The target is a protein-tyrosine-phosphatase from Saprolegniaceae, possibly a single domain of the full protein.

Target sequence: MLAELEQRAQTWKVQWASEILPGLWLGSGNAASKLETLQRHRITHILNVADDVPNFHPSAFTYGNLGVTDFGQDVGIRRVFPTAFAFLDDALARDDGRVLVHCAAGANRSATVVLAYLMHAKKMALADAWAHVRSRRRGICPLRDNRKELMAFELELFGCYSFQSLDAFLELR

Starting binder sequence: MKTEEEREEVRKFAERTLKRFKKALENGEDEDYLAYLMSLASDFWEELTNDEDFSDFMEFLEAYLKQ

Modelled complex:
Amino acid sequence: MLAELEQRAQTWKVQWASEILPGLWLGSGNAASKLETLQRHRITHILNVADDVPNFHPSAFTYGNLGVTDFGQDVGIRRVFPTAFAFLDDALARDDGRVLVHCAAGANRSATVVLAYLMHAKKMALADAWAHVRSRRRGICPLRDNRKELMAFELELFGCYSFQSLDAFLELR
Amino acid sequence: MKTEEEREEVRKFAERTLKRFKKALENGEDEDYLAYLMSLASDFWEELTNDEDFSDFMEFLEAYLKQ
Repeated sequence: MLAELEQRAQTWKVQWASEILPGLWLGSGNAASKLETLQRHRITHILNVADDVPNFHPSAFTYGNLGVTDFGQDVGIRRVFPTAFAFLDDALARDDGRVLVHCAAGANRSATVVLAYLMHAKKMALADAWAHVRSRRRGICPLRDNRKELMAFELELFGCYSFQSLDAFLELR
Repeated sequence: MKTEEEREEVRKFAERTLKRFKKALENGEDEDYLAYLMSLASDFWEELTNDEDFSDFMEFLEAYLKQ
């Protein structure tokens, strides 16, 4: 039991953070904790999506906090998209603005926000946003409720779906 | 450099995560959730101890679970 969990847990830690767009990084709470590495990559803003990870360096970076609970306890992650997008638009509009979007593992909550941002800001269909983010961060795996929220957001934005069904989207890992 | 207030905040999250993990493990909850909690606990442990050796964290965790 613990040995199998150990291997899975180490998989979550392998990749520090991933640059999804110029200046937009997606990562874990571990990435958010590493001050020297954040400074080396010239991070200026941190969007902490999670309710269960502290702001590790509040005096060094400009923080946004979304307070999203994980594993099916949230009322729907789309509720935070306007706040998230405003934070990201503001950060990335600055010449020196470089932002890390993170949750605990950098795979579910924060990945969902970044996928939604690509749809919103780059007008990408969800399937294209998925392929793009997966090409940069292989470990992303939004859970069922968050995938439902992404499909609903796509319909709101574009009037159509790029995946045939939620089940078709869930088959992608 | 982390302040004492920042370290205390990490301690609170570490304790909460370890308690959550122990309870979830005893309840036989989902393995992805258990692995997630273990990974999160290890991140807090690394910050508190400055030891990035996962074997050392697992030794600590095994002792914690026997309490």

All structures and binding effects described here are predicted by computation, and none has been measured.

## Design 1: Y36K

Y36K, in the binder's second helix, scores about level with the starting design. The tyrosine hydrogen-bonds to target D52 and R109 and rests against F71 and A104. With lysine the binder shifts, and the new side chain lies against target W12, A107 and G139. The new arrangement may make up for the lost bonds, but the starting sequence remains the working design.

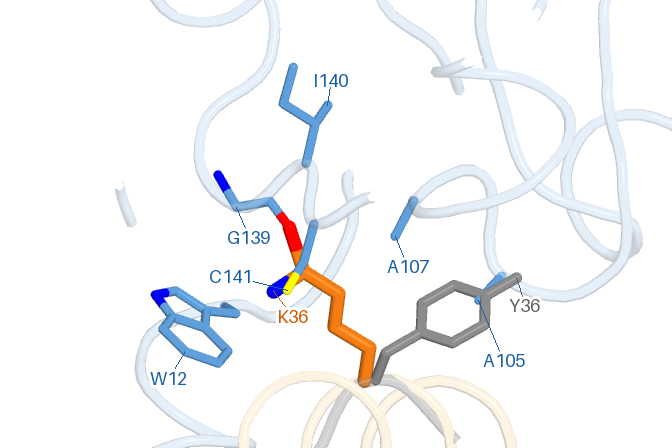
Y36K near target W12, A107 and G139, with the old binder overlaid on the new pose, the old side chain gray, the new one orange and target residues blue. Here and below, any dashes link polar atoms that lie close in one sampled model; a bond that most other predictions lack is treated as absent in the text.

## Design 2: Y36M and M38N

Y36M and M38N together are predicted to diminish binding. Methionine at binder position 36 cannot make the tyrosine's hydroxyl bonds, and asparagine puts a short polar group where M38 lies along target L5, E6 and A9. The model cannot place this binder reliably, so the new contacts are unknown, and neither swap can be singled out.

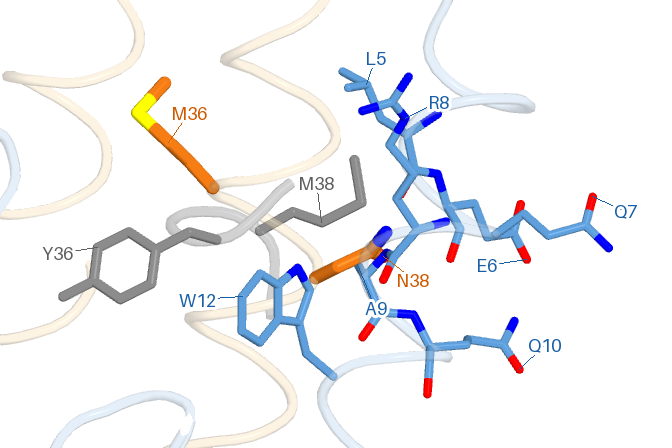
Y36M and M38N overlaid on the earlier pose, near target L5, E6, R8, A9 and W12.

## Design 3: F13Q and Y33D

With F13Q and Y33D, the binder scores below the working design. Its F13, in the first helix, covers target D52, V53 and P54, while its Y33, in the second, meets target F71. Both swaps trade an aromatic ring for a smaller polar group, which could cost buried surface, although no dependable pose emerges to confirm this.

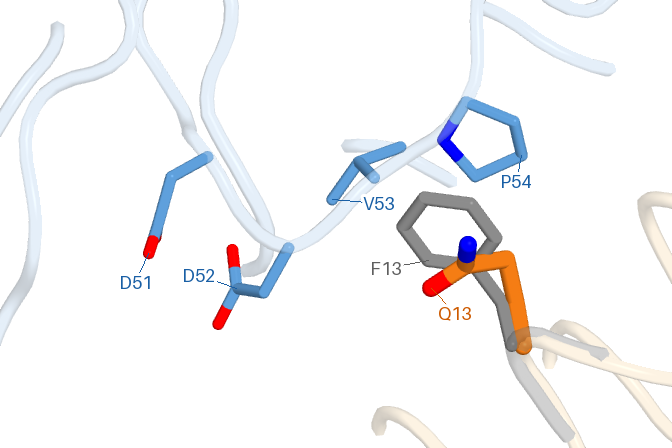
F13Q overlaid on the earlier pose, beside target D52, V53 and P54.

## Design 4: S39E

S39E makes the binder less likely to bind, by the model. The small serine in its second helix sits against target A9. Glutamate is larger and charged, and may be costly to shield from water beside a nonpolar residue. Its actual contacts are unclear because the placement is uncertain.

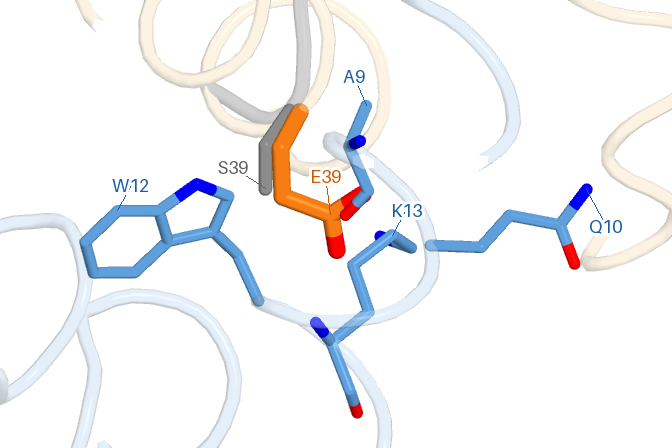
S39E overlaid on the earlier pose, near target A9, W12 and K13.

## Design 5: L25E and E46K

The pairing of L25E and E46K scores below the working design. Binder L25 only grazes target M1 and L5, whereas binder E46 forms salt bridges with target K13 and K34. A lysine there would turn attraction into repulsion. That is a plausible cause, but the swaps come together and the model settles on no trustworthy pose.

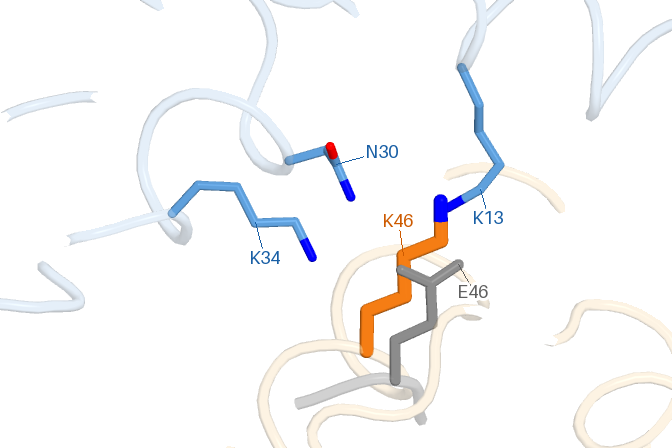
E46K overlaid on the earlier pose, near target K13, N30 and K34.

## Design 6: S39L

S39L is predicted to boost binding greatly. Where serine touches target A9, leucine reaches W12, K13 and A105. Its branched hydrocarbon seems to fill a nonpolar recess that serine leaves open and that glutamate's charge would suit poorly.

The surrounding contacts adjust too. Binder A35 now meets target W12, and binder D32 gains a salt bridge with target R173, while binder Y36 gives up its hydrogen bond to target R109. S39L is carried forward in the new working design.

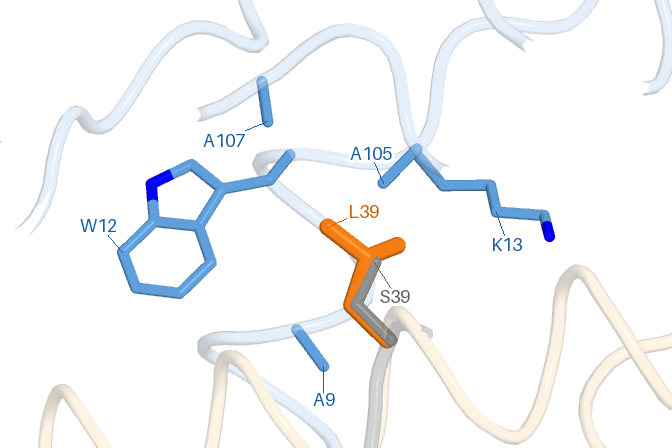
S39L among target A9, W12, K13 and A105, with the old binder overlaid on the new pose.

## Design 7: L40K

L40K scores far below the working design. Leucine, in the binder's second helix, rests on target A104. Lysine forms salt bridges with target D52 and D70 but also comes close to the positive R109, and binder F44 loses touch with target A104. Repulsion and the cost of burying a charge probably outweigh the new pairings, so salt bridges are no guarantee of a gain.

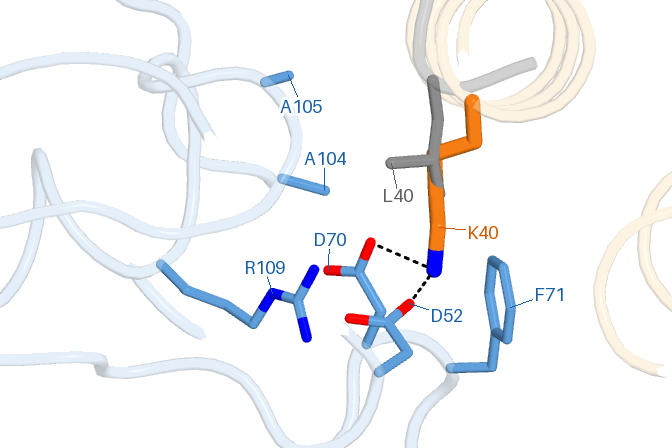
L40K among target D52, D70, A104 and R109.

## Design 8: F54L

By the model, F54L leaves the binder much less likely to bind. The ring in its third helix spans target E6, Q10 and K13, and leucine keeps E6 and Q10 but falls short of K13. The salt bridge from binder E52 to target K34 also disappears. Being hydrophobic is apparently not enough here, and the ring's breadth seems to count.

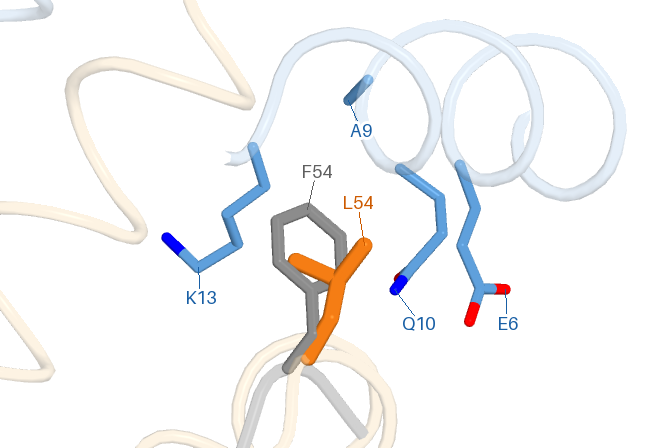
F54L beside target E6, Q10 and K13.

## Design 9: R20M

R20M is predicted to diminish binding sharply. Arginine, in the binder's first helix, only brushes target F71, and methionine settles against it more fully. Binder Y36 also gains contact with target A105 and A107. These added contacts do not explain the drop.

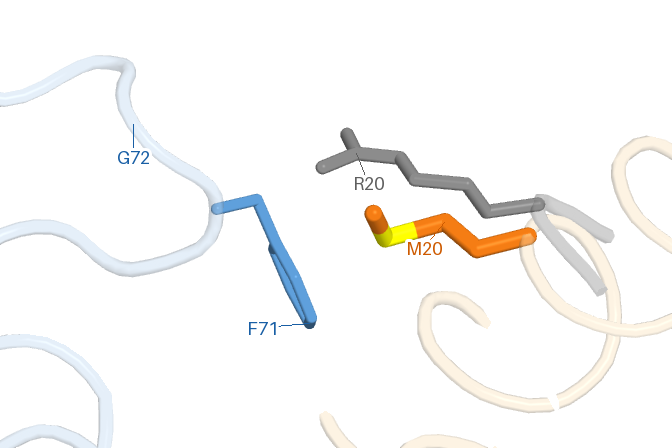
R20M next to target F71 and G72.

## Design 10: M38L and M58K

Combining M38L with M58K gives a design that scores far below the working one. At binder position 38, leucine keeps methionine's contacts with target L5 and E6 but misses A9. At 58, in the binder's third helix, lysine lies against target E6 as methionine does, without forming a salt bridge. Binder F21 also lets go of target L5, and binder E62 nears the like-charged target E6. The fit along this target helix seems poorer, though either swap could be responsible.

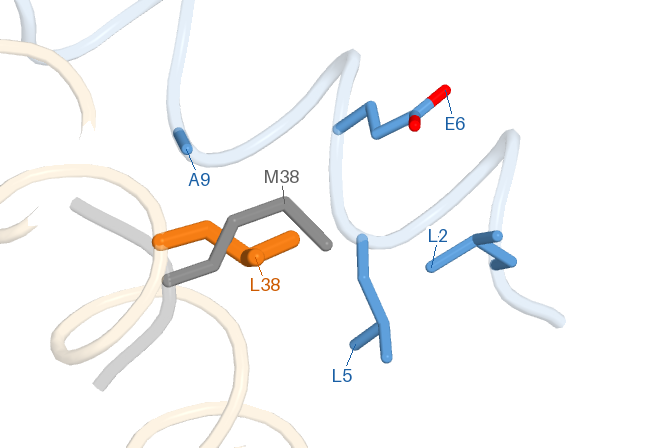
M38L beside target L2, L5, E6 and A9.

## Design 11: F13E

With F13E, the binder is far less likely to bind, according to the model. Both the ring and the glutamate touch target D52, but glutamate puts one negative charge beside another. The salt bridge from binder E52 to target K34 is lost as well. Repulsion and the missing ring are reasonable explanations in this sequence context.

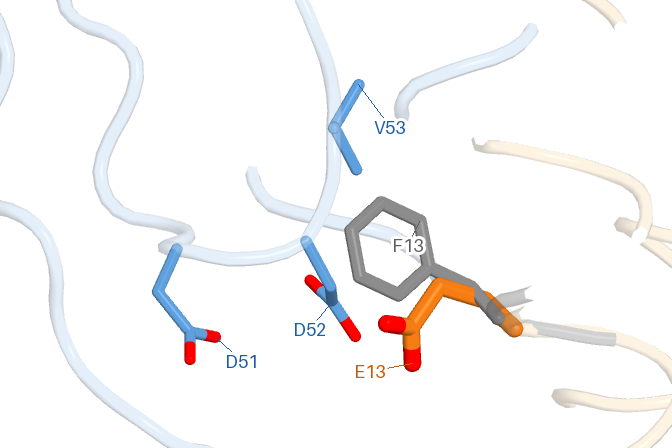
F13E near target D51, D52 and V53.

## Design 12: F44N

F44N scores far below the working design. Phenylalanine, in the binder's second helix, leans on target D52 and A104, while the smaller, polar asparagine holds no lasting contact. The binder shifts, gaining contacts around target A9 and W12 and losing others at D52 and F56. The ring probably helps to seat the helix.

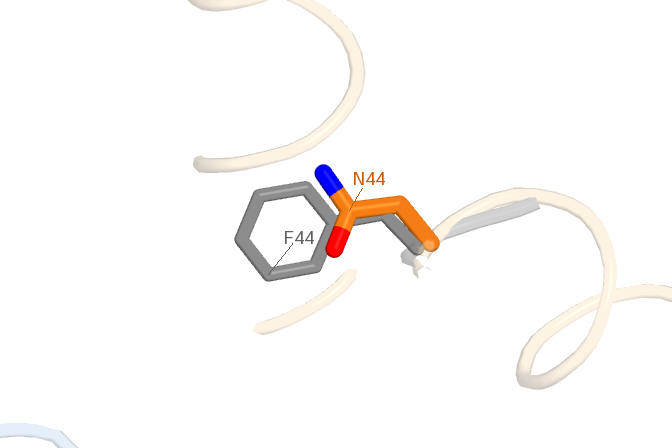
F44N with the old binder overlaid on the new pose and no target residue near enough to draw.

## Design 13: E46F and E47H

A steep fall in binding is predicted for E46F with E47H. Binder E46 has a salt bridge to target K13 and a hydrogen bond to N30, and phenylalanine merely skims both. At 47, glutamate touches target N30, whereas histidine hydrogen-bonds to target S33 and meets F56. Binder S42 and D43 also lose their bonds to target K13. The collapse of this polar network may explain the result, though neither swap is tested alone.

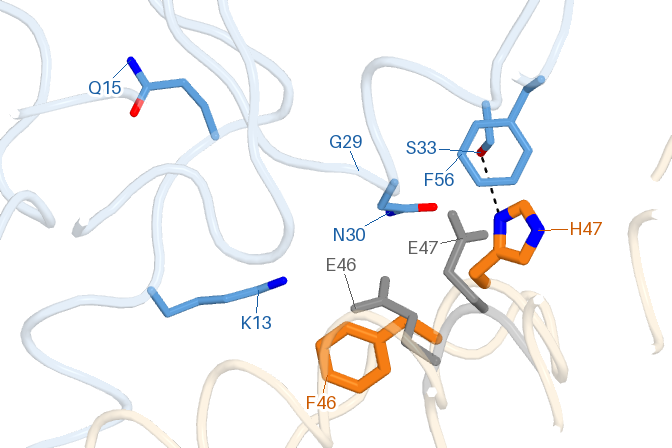
E46F and E47H near target K13, N30, S33 and F56.

## Design 14: F21M

The model rates F21M much less likely to bind than the working design. The ring in the binder's first helix lies against target L2 and L5, and methionine keeps no regular contact with either. Binder E52 also loses its salt bridge to target K34. A broad, rigid ring seems to cover these leucines better than a slender, flexible chain.

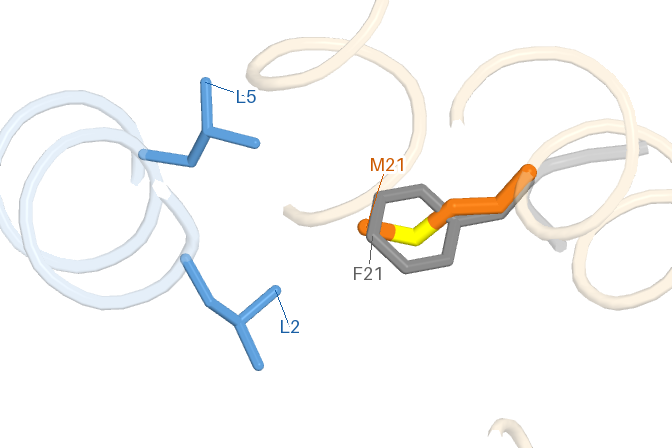
F21M beside target L2 and L5.

## Design 15: T17Y and E46M

T17Y together with E46M scores far below the working design. Threonine, in the binder's first helix, has no consistent partner, and tyrosine reaches out to hydrogen-bond with target D52. Methionine at binder position 46 gives up the bonds to target K13 and N30 and only grazes K13. Every design that replaces E46 fares worse, which suggests the acid matters, but each carries a second swap.

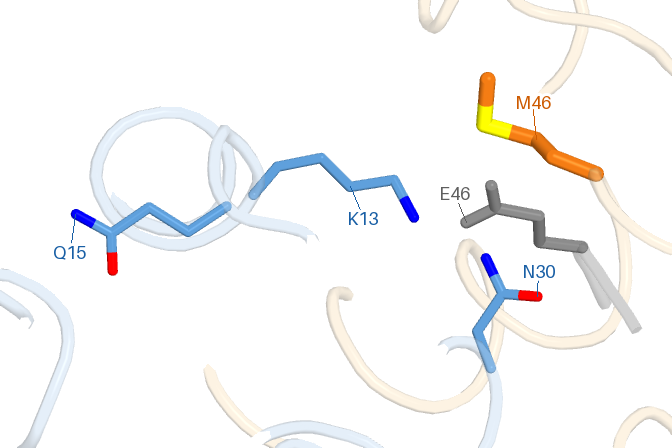
E46M near target K13, Q15 and N30.

## Design 16: E6P and L39M

E6P and L39M are jointly predicted to diminish binding a great deal. Binder E6 touches target P54 and F56, while proline meets target H57 instead. Methionine at binder position 39 keeps leucine's partners, target W12, K13 and A105, and adds A9. The pose moves, and binder D32 loses its salt bridge to target R173. Proline may disturb the binder's first helix, or methionine may fit less well, and this design cannot separate the two.

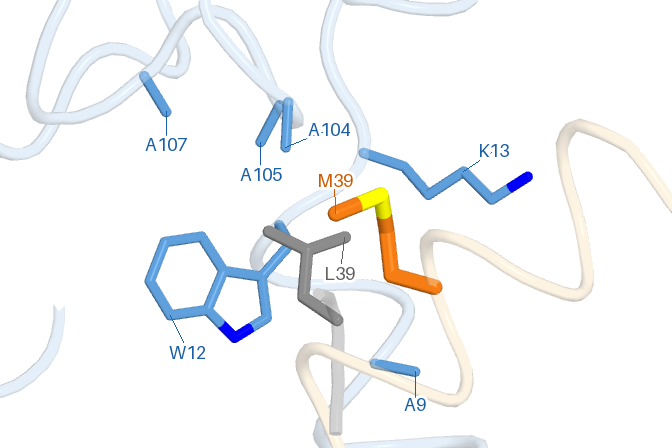
L39M among target A9, W12, K13 and A105.

## Design 17: L39F

L39F scores far below the working design. Phenylalanine retains leucine's contacts with target W12, K13 and A105 and also reaches A9. However, binder A35 parts from target W12, and binder Y36 loses a hydrogen bond to target D70. The ring may be too bulky for the recess, displacing its neighbors as it gains contact of its own.

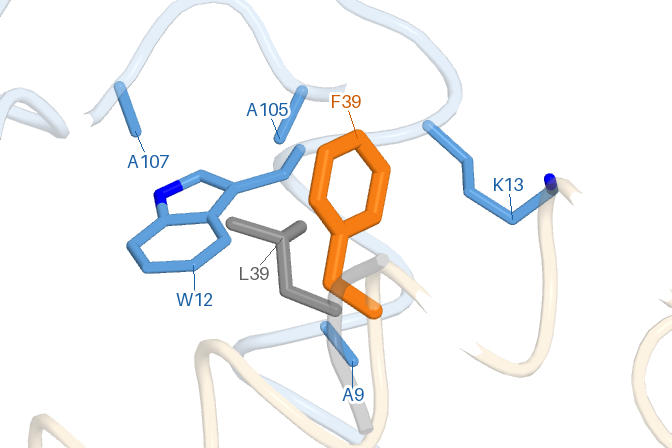
L39F among target A9, W12, K13 and A105.

## Design 18: F13E and E47M

F13E with E47M is predicted to boost binding greatly. Binder E13 replaces the ring against target D52 and again sits close to that like charge. At binder position 47, glutamate simply touches target N30, whereas methionine nestles against G29 and has a backbone hydrogen bond with N30. Binder D43 also gains hydrogen bonds with target N30 and a contact with A104.

Since F13E alone scores far lower in design 11, E47M accounts for the difference between these two designs. An uncharged, flexible side chain may let this end of the helix settle closer to the target. E47M is never tried alone, so whether E13 helps or is merely tolerated is unknown. Both swaps enter the working design.

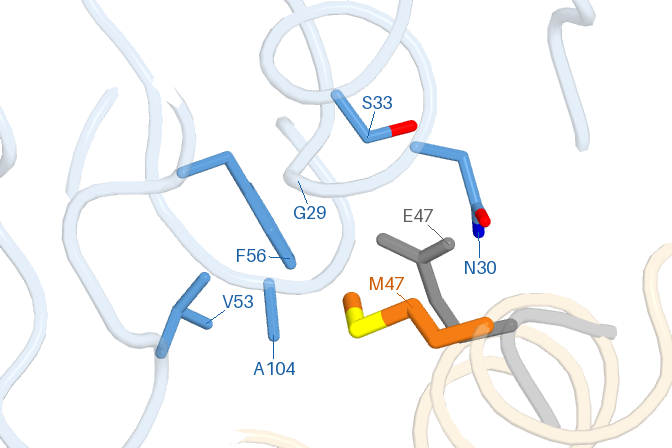
E47M near target G29, N30, S33 and F56.

## Design 19: E52S

E52S leaves predicted binding essentially unchanged. Glutamate, in a binder loop, forms a salt bridge with target K34, while serine only brushes target Q15. The bridge seems to add little, perhaps because water competes for both charges. This also makes its loss an unlikely main cause of the drops in designs 8, 11 and 14. The working design keeps E52.

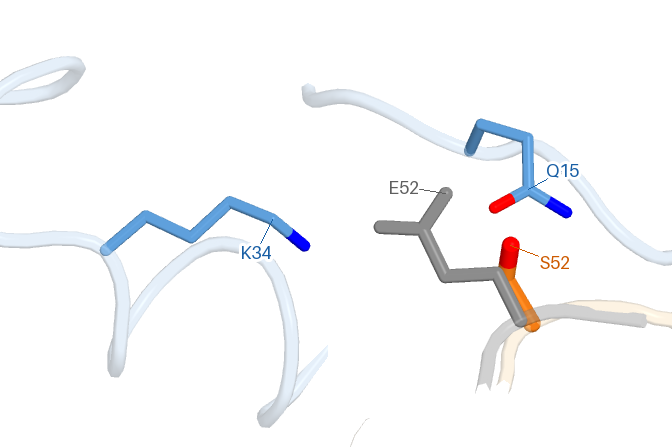
E52S near target Q15 and K34.

## What the target wants

The best design overall is design 18, which carries F13E, S39L and E47M. It scores far above the start, and the model is confident of its interface.

Final binder sequence: MKTEEEREEVRKEAERTLKRFKKALENGEDEDYLAYLMLLASDFWEMLTNDEDFSDFMEFLEAYLKQ

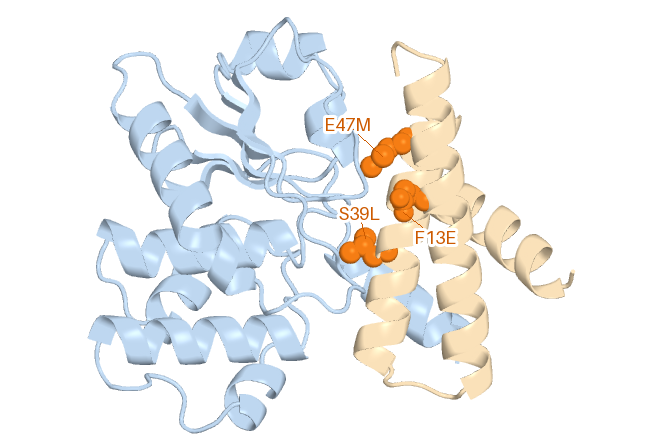
The final complex, with the target pale blue, the binder pale orange and side chains that differ from the start shown as orange spheres.

The predictions favor a binder whose second helix carries much of the interface on well-fitted nonpolar side chains. Position 39 prefers leucine against target W12, K13 and A105, with serine apparently too small and phenylalanine too large. Position 47 favors methionine against target G29, at least alongside binder E13. Leucine suits position 40, and phenylalanine suits 44, beside target D52 and A104.

Along the target's N-terminal helix, the predictions favor rings at binder positions 21 and 54. Binder M38 and M58 also line this helix, though the evidence for them comes only from paired swaps. Binder S42, D43 and E46 supply polar partners for target K13 and N30 and look worth keeping, as does R20, for reasons the contacts do not reveal. The model is more relaxed about serine at binder position 52 and, in the starting design, lysine at 36.

The swaps to avoid, by these predictions, are those that put glutamate at binder position 39 or lysine at 40, shrink the rings at 21, 44 or 54, or place an acid at 13 without methionine at 47.